Mutating a nanobody against a Geminocystaceae ATP-binding protein

The target was an ATP-binding protein from Geminocystaceae, possibly a single domain of it. The site was a largely helical surface where hydrophobic side chains, mostly leucines, lay alongside charged ones.

Target sequence: MEVFKQTSFIVNSDLVCLAEVLNQYETLKIDDISRQHWLECQLALAEGFTNAVRHAHKNKPKETAIEIYISVTPTSITIKIWDSGQPFNLIAFRELMGKKQDQLNTGGRGIEIIAKIADELSYERTSDQRNCLVMKKNFASVSL

Starting nanobody: EVQLVESGGGLVQAGGSLRLSCVASGITVEDSSLAWYRQPPGNERDWVATIIEEVGLYADSVKGRFTVSRDNAKNTLYLQMNSLEPEDTATYYCWDFNDKIWGQGTLVTVSS

Predicted starting complex, target first:
């Protein structure tokens, strides 16, 4: 039987909540995932949350909800982050994803680092008038 | 050109403290995903700490003893290392996730 851990939670759109977000991620740790892959996905989660706070929710109250779903199996990590930002944010995302990764600028854009980490990445409008960032990292099986 | 230059390593007695610096050029530490790694003698590089938006993330082996921070005005990432143990002996590296660049490293030796 494949190990499966998941969590779903809501936090405020406030960078002080990042520690709680990362603590939730830590509860899902399993031995099957290499330290390096675990850290990369942790970074991607942190950057995805920060993107929701600083960019998607620019000019929104700190009480604006960010919903996060994380699932972990021995062969994958899936992270979903819902924000209440404007649909226009999707246009900027699509322009970024049109660039090749080796052409991404140096420095500070969280979506750029997420794109370098994730095997599957999307950011799309959902029927409840939110945007959902979905990232998935797949792993090769590790010999025991 | 992106460059990361570490400094502050040296010889220290167990229980002592050191502060490492990583000075960046070609990028800004505020806008970059930077981390500290270390390579113990004869071993692979291991992650030590990352700072994201003023939140420090730490390997279990260093939690409570090490603190990562940055000074955006000096474009510098810091690692404050307290209560050092011989097992902390390693070359410490600054790593840039965005550009996949290592610094040259700074050697920390902790004697018993």
């Amino acid at each position: 039987m494949e190990v499966f851990k998941q969590t779903s939670f809501i936090v405020n759109s406030d960078l002080v909540c990042l520690a709680e977000v990362l603590n939730q991620y830590e509860t899902l740790k399993i031995d099957d995932i290499s330290r390096q892959h675990w850290l990369e996905c942790q970074l991607a989660l942190a950057e995805g949350f920060t993107n929701a706070v600083r960019h998607a929710h620019k000019n929104k109250p700190k009480e604006t909800a960010i919903e996060i779903y994380i699932s972990v199996t021995p062969t994958s990590i899936t992270i979903k982050i819902w924000d209440s930002g404007q649909p226009f944010n999707l246009i900027a995302f699509r322009e970024l994803m049109g660039k090749k990764q080796d052409q991404l600028n140096t420095g500070g854009r969280g979506i750029e680092i997420i794109a370098k980490i994730a095997d599957e990445l999307s950011y799309e409008r959902t029927s409840d008038q939110r945007n959902c960032l979905v990232m998935k990292k797949n792993f090769a099986s590790v010999s025991l | 050109e992106v460059q990361l230059v570490e400094s502050g390593g040296g010889l220290v007695q167990a229980g002592g403290s050191l502060r490492l610096s990583c000075v960046a050029s070609g990028i800004t530490v505020e806008d970059s995903s930077l981390a500290w790694y270390r390579q113990p003698p004869g071993n692979e590089r291991d992650w030590v700490a990352t700072i994201i938006e003023e939140v420090g993330l730490y390997a279990d082996s260093v939690k409570g003893r090490f603190t990562v921070s940055r000074d955006n005005a000096k474009n510098t990432l810091y690692l404050q290392m307290n209560s050092l143990e011989p097992e902390d002996t390693a070359t410490y590296y600054c790593w840039d996730f965005n550009d996949k660049i290592w610094g040259q490293g700074t050697l920390v030796t902790v004697s018993s």

Residues are numbered sequentially along each chain, not by an antibody scheme. Structures and outcomes were computed rather than measured, with each binding change reflecting how a structure prediction model scored the interface.

At the start, the binder's CDR2 loop set I52 against target L43, V55 against L18 and L57 against L22, while its E53 formed a salt bridge with target R54. In CDR3, F97 lay on target L43 and I113, and N98 made a backbone hydrogen bond to target K116. Each variant was made from, and compared with, the best design so far, called the template.

1. D31S, in CDR1, made the modelled interaction much weaker. The aspartate had only grazed target R109, yet with serine the binder could not be placed reliably. So slight a contact did not explain the loss.

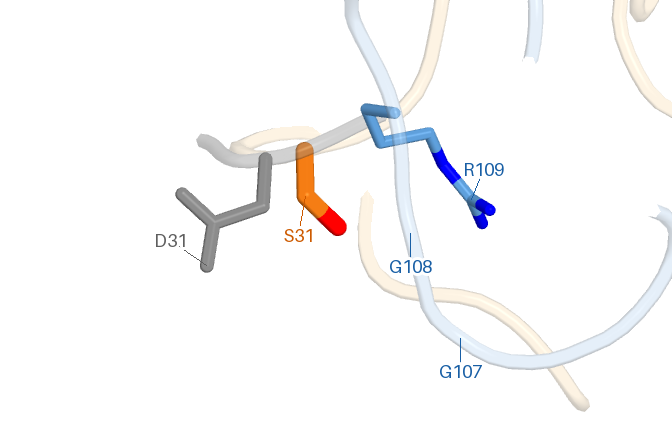
D31S near target G107, G108 and R109, with the old side chain gray, the new one orange and target residues blue. Each close-up shows one of several predicted models, with close polar atoms joined by dashes; the text follows the consensus of the predictions, so the two can differ.

2. S33F, also in CDR1, was far inferior by the score. Serine had hydrogen-bonded to target E47, and the variant had no dependable binding geometry. Phenylalanine lacks the hydroxyl and is much larger, and either difference may have mattered.

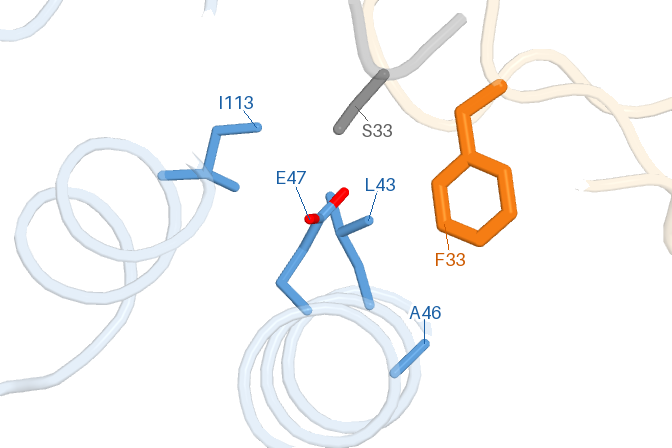
S33F with target L43, A46, E47 and I113.

3. E54A, in CDR2, strengthened the modelled interaction and was carried forward. Neither side chain touched the target consistently, but neighbouring binder E53 shifted its packing from target R54 to L18. The benefit may have been indirect, through how the loop sat.

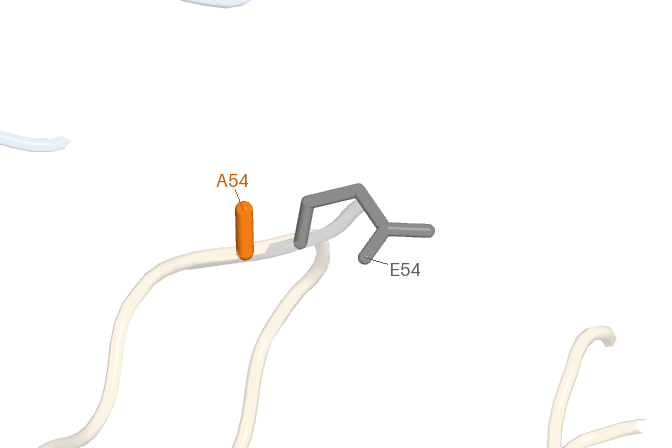
E54A, with no target residue close enough to be drawn.

4. F97L, in CDR3, was superior by the score and entered the template. Phenylalanine had rested on target L43, whereas leucine met L39. Binder T50 also gained target L39, and binder I52 exchanged target A46 for L22 and Q42, while the hydrogen bond from binder N98 to target K116 disappeared. A smaller hydrophobic residue may have let both loops settle differently against the helices.

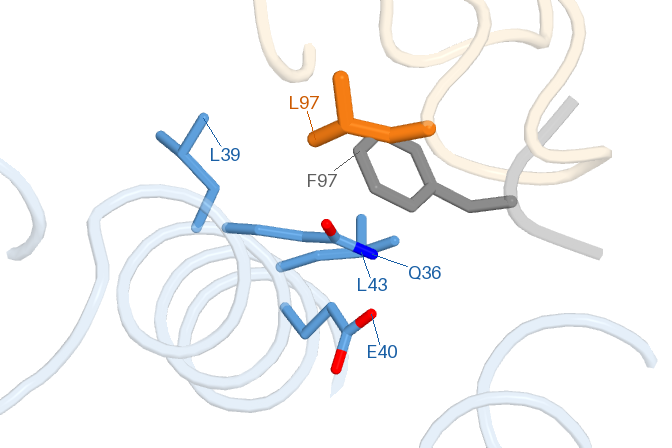
F97L with target Q36, L39, E40 and L43.

5. Combining S33T in CDR1 with L97I in CDR3 gave a much weaker modelled interaction. In the template, S33 brushed target L43 and L97 lay against target L39; the variant's placement was uncertain. Both mutations added a branch next to the backbone, but their effects could not be separated.

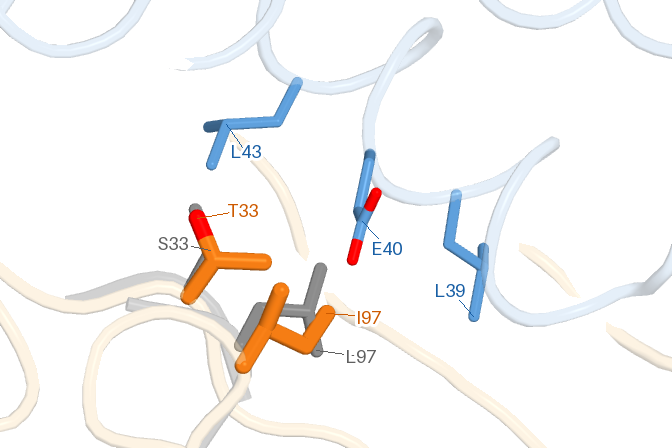
S33T and L97I laid onto the template's pose, with target L39, E40 and L43.

6. The CDR1 pair D31R and S33D scored far below the template. Binder D31 by now formed a salt bridge with target R109, and S33 lightly touched target L43. No convincing complex emerged for the variant. Arginine facing arginine, or a new carboxylate beside a leucine, could each have been unfavorable.

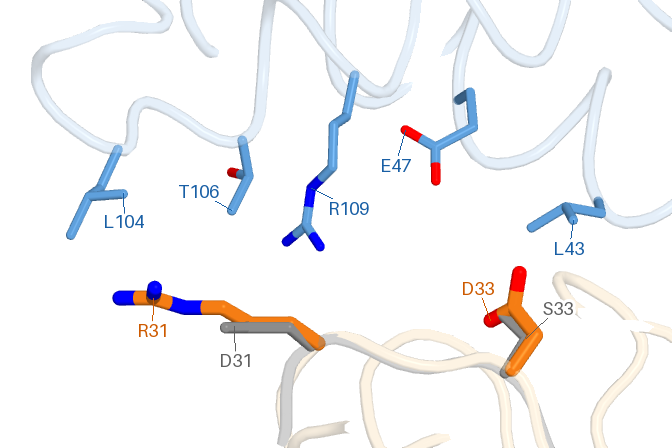
D31R and S33D laid onto the template's pose, with target L43, E47, T106 and R109.

7. With I52L in CDR2 and W95T in CDR3, the modelled interaction became much weaker. Isoleucine had nestled among target L22, Q42 and L43, and tryptophan had leaned on target Q36. The variant had no reliable pose. Reshaping one contact or shrinking the other might have been responsible.

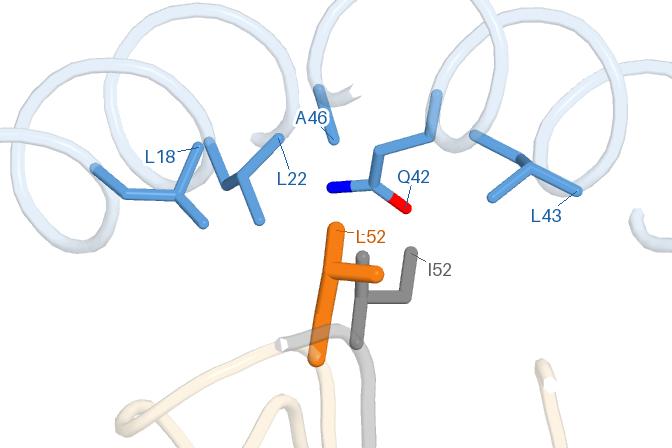
I52L laid onto the template's pose, with target L18, L22, Q42, L43 and A46.

8. D31S, now on the template carrying E54A and F97L, left the modelled interaction about the same and was not kept. The salt bridge to target R109 gave way to a backbone hydrogen bond with that residue, which may have compensated. The contrast with variant 1 showed that a mutation's cost can depend on the rest of the binder.

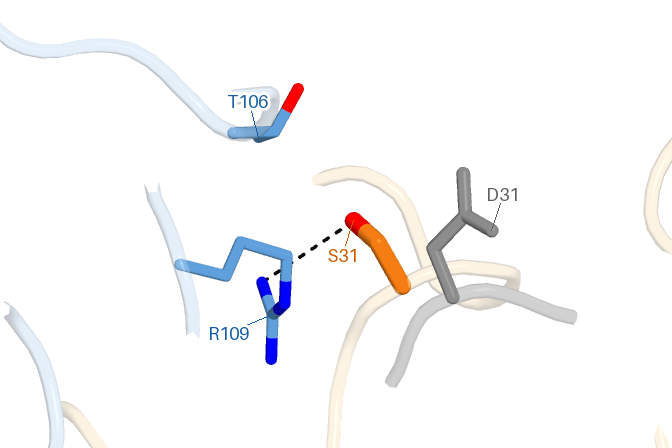
D31S with target T106 and R109.

9. W95Y, in CDR3, made the modelled interaction much stronger and joined the template. Where tryptophan had pressed against target Q36, tyrosine formed a hydrogen bond to it. A smaller aromatic ring bearing a hydroxyl plausibly suited the glutamine's polar amide better.

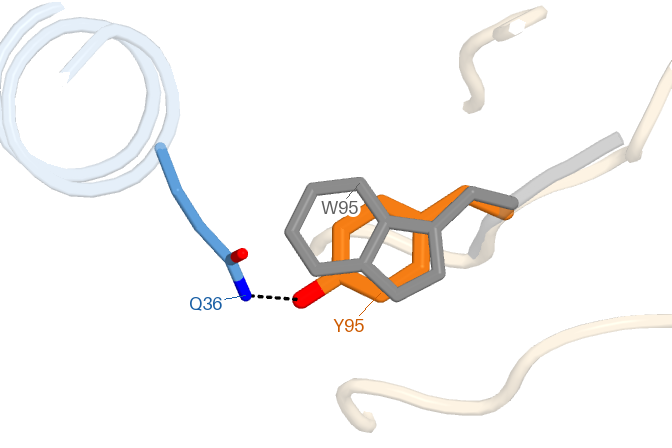
W95Y beside target Q36.

10. Y95V, at the same position, proved far inferior by the score. Valine could not reproduce tyrosine's hydrogen bond to target Q36, and the binder's orientation became uncertain. Reach, the ring and the hydroxyl were all lost at once, so any of them may have counted.

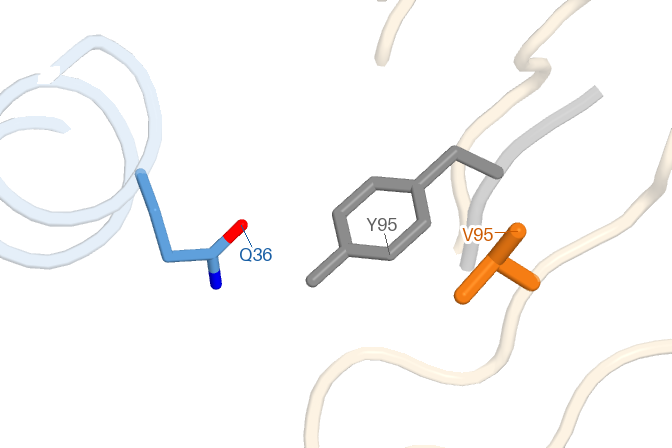
Y95V beside target Q36.

11. I52F, in CDR2, greatly weakened the modelled interaction. Isoleucine had fitted against target L22, Q42 and L43, but no trustworthy arrangement was found with phenylalanine. The ring preserved hydrophobicity, which suggested that size or shape was the obstacle.

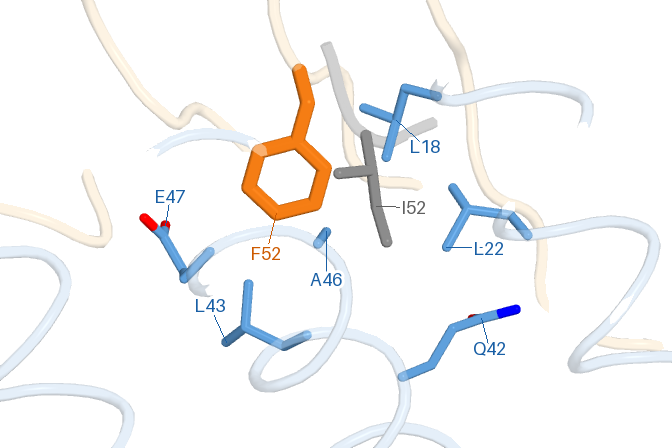
I52F with target L18, L22, Q42, L43, A46 and E47.

12. V55I, further along CDR2, was much inferior by the score. Valine had sat against target L18, A19 and L22, whereas the variant could not be positioned with confidence. This hydrophobic patch may have lacked room for even one more carbon.

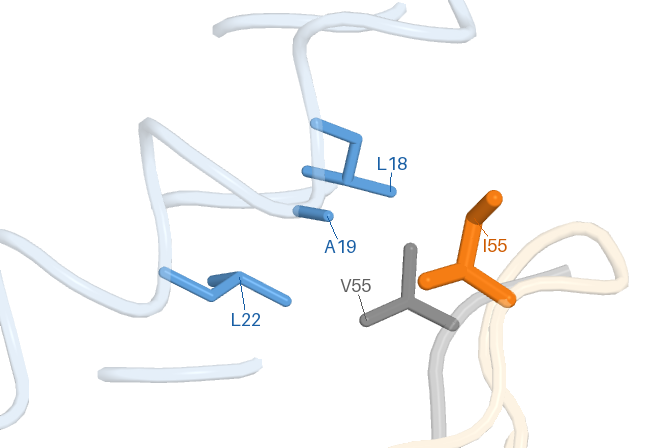
V55I with target L18, A19 and L22.

13. After D99E, in CDR3, the score was essentially unchanged, and the template stayed as it was. Aspartate had skimmed target T106 and G107, and glutamate skimmed only T106. Lengthening a peripheral side chain while keeping its charge apparently mattered little.

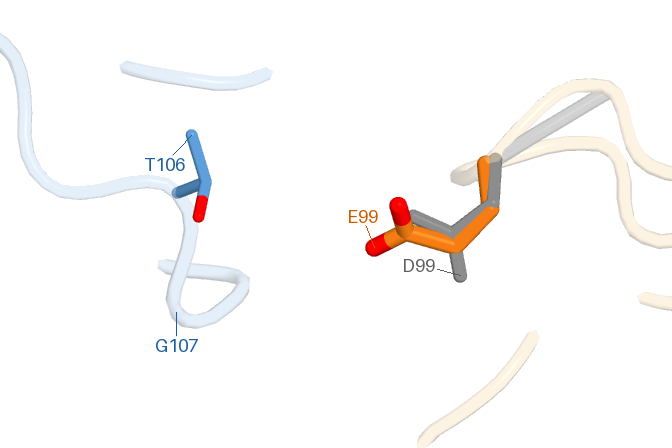
D99E with target T106 and G107.

14. L97A, in CDR3, left the modelled interaction far weaker. Leucine had spanned target L39 and L43 in this template, and the alanine variant found no well-defined pose. A methyl group was probably too short to cover those leucines.

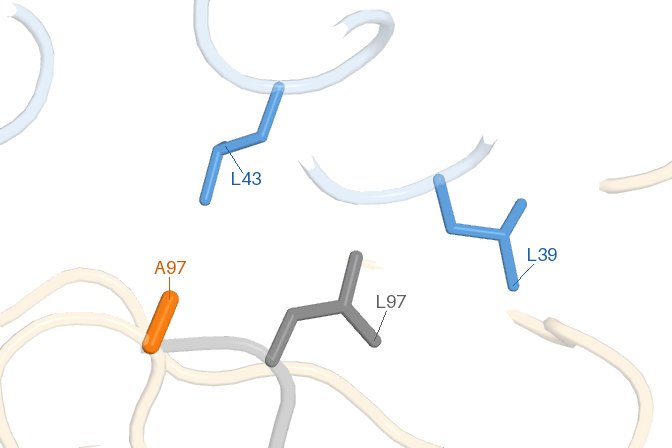
L97A with target L39 and L43.

15. I52V, in CDR2, scored far worse than the template. The isoleucine's contacts with target L22, Q42 and L43 gave way to an unreliable complex. Since both a smaller and a larger hydrophobic residue had fared badly, this position seemed to need a close match in shape.

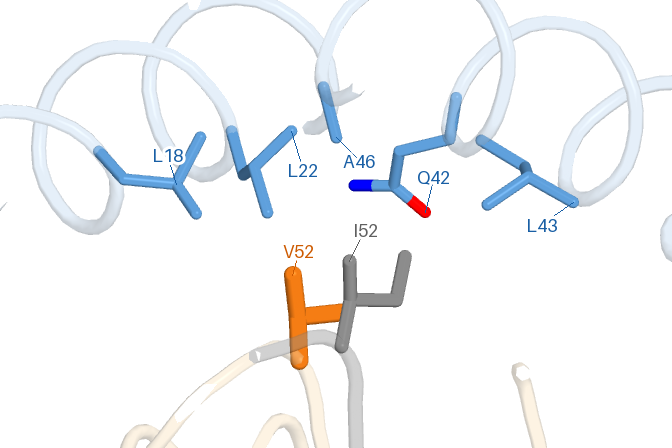
I52V laid onto the template's pose, with target L18, L22, Q42, L43 and A46.

16. K100N, in CDR3, produced a much weaker modelled interaction. Lysine had formed a salt bridge with target E40, and the variant could not be seated convincingly. Asparagine is shorter and neutral, so loss of that charge pair was a likely cause.

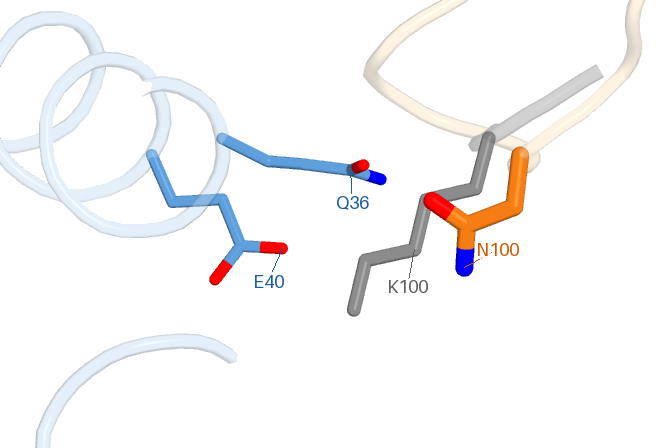
K100N laid onto the template's pose, with target Q36 and E40.

17. Together, L97I and N98Q in CDR3 strengthened the modelled interaction, and both were kept. Isoleucine retained leucine's contacts with target L39 and L43 and added E40. Asparagine had only grazed target L43, G107 and I113, whereas the longer glutamine rested against I113. Binder Y37 and Y95 gained packing against target R35 and Q36 respectively, while binder W47 lost target L39 and binder I52 lost target L43. Neither mutation could be credited alone. L97I had also been in variant 5, which cast suspicion on S33T there, although the templates differed.

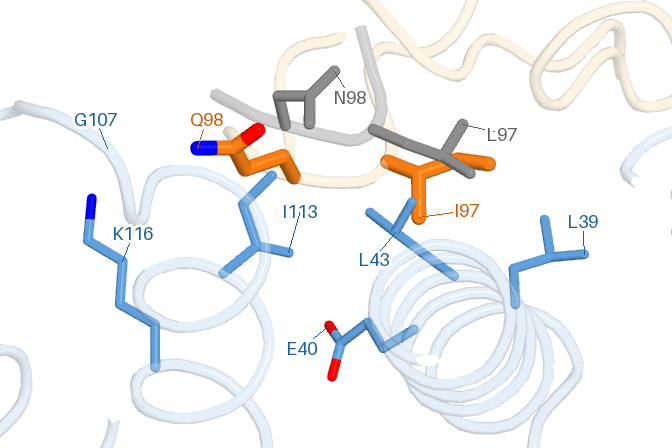
L97I and N98Q with target L39, E40, L43, G107, I113 and K116.

Variant 17 was the best design overall. It differed from the start by E54A, W95Y, F97I and N98Q, was far superior to it by the score, and had a confidently predicted interface.

Final nanobody: EVQLVESGGGLVQAGGSLRLSCVASGITVEDSSLAWYRQPPGNERDWVATIIEAVGLYADSVKGRFTVSRDNAKNTLYLQMNSLEPEDTATYYCYDIQDKIWGQGTLVTVSS

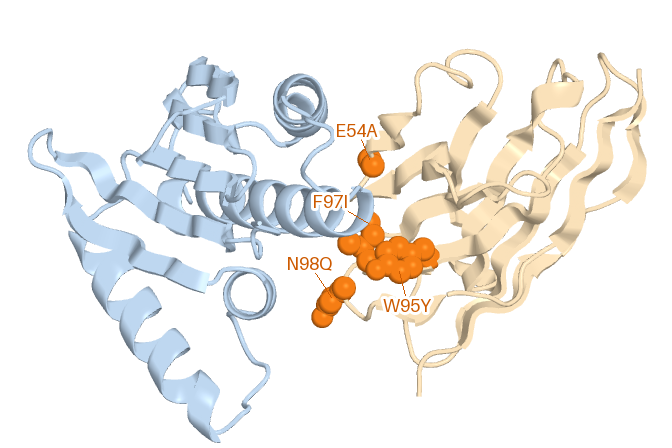
The final complex, with the target pale blue, the binder pale orange and side chains that differ from the start as orange spheres.

Against this target, the predictions favored closely fitted aliphatic side chains over the leucine-rich helices. In CDR2, binder I52, V55 and L57 together covered target L18, A19, L22 and Q42. In CDR3, position 97 did best with leucine, or with isoleucine alongside Q98, against target L39 and L43. The binder's framework also took part, with Y37 and W47 on target R35 and W102 on target Q36.

Around that core, the predictions favored complementary polar residues. Tyrosine was the best residue tried at binder position 95, facing target Q36, and lysine at 100 suited target E40. Binder E53 and D31 paired with target R54 and R109, although E53 was never varied and D31 could give way to serine in one template. Alanine was preferred to glutamate at binder position 54, and position 99 accepted either acidic residue.

The predictions argued against resizing binder I52, enlarging V55, cutting position 95 down to valine or 97 to alanine, and replacing K100 with asparagine. They also favored leaving the small S33 beside target L43, since every variant that altered it scored far worse, though only S33F tested that position alone.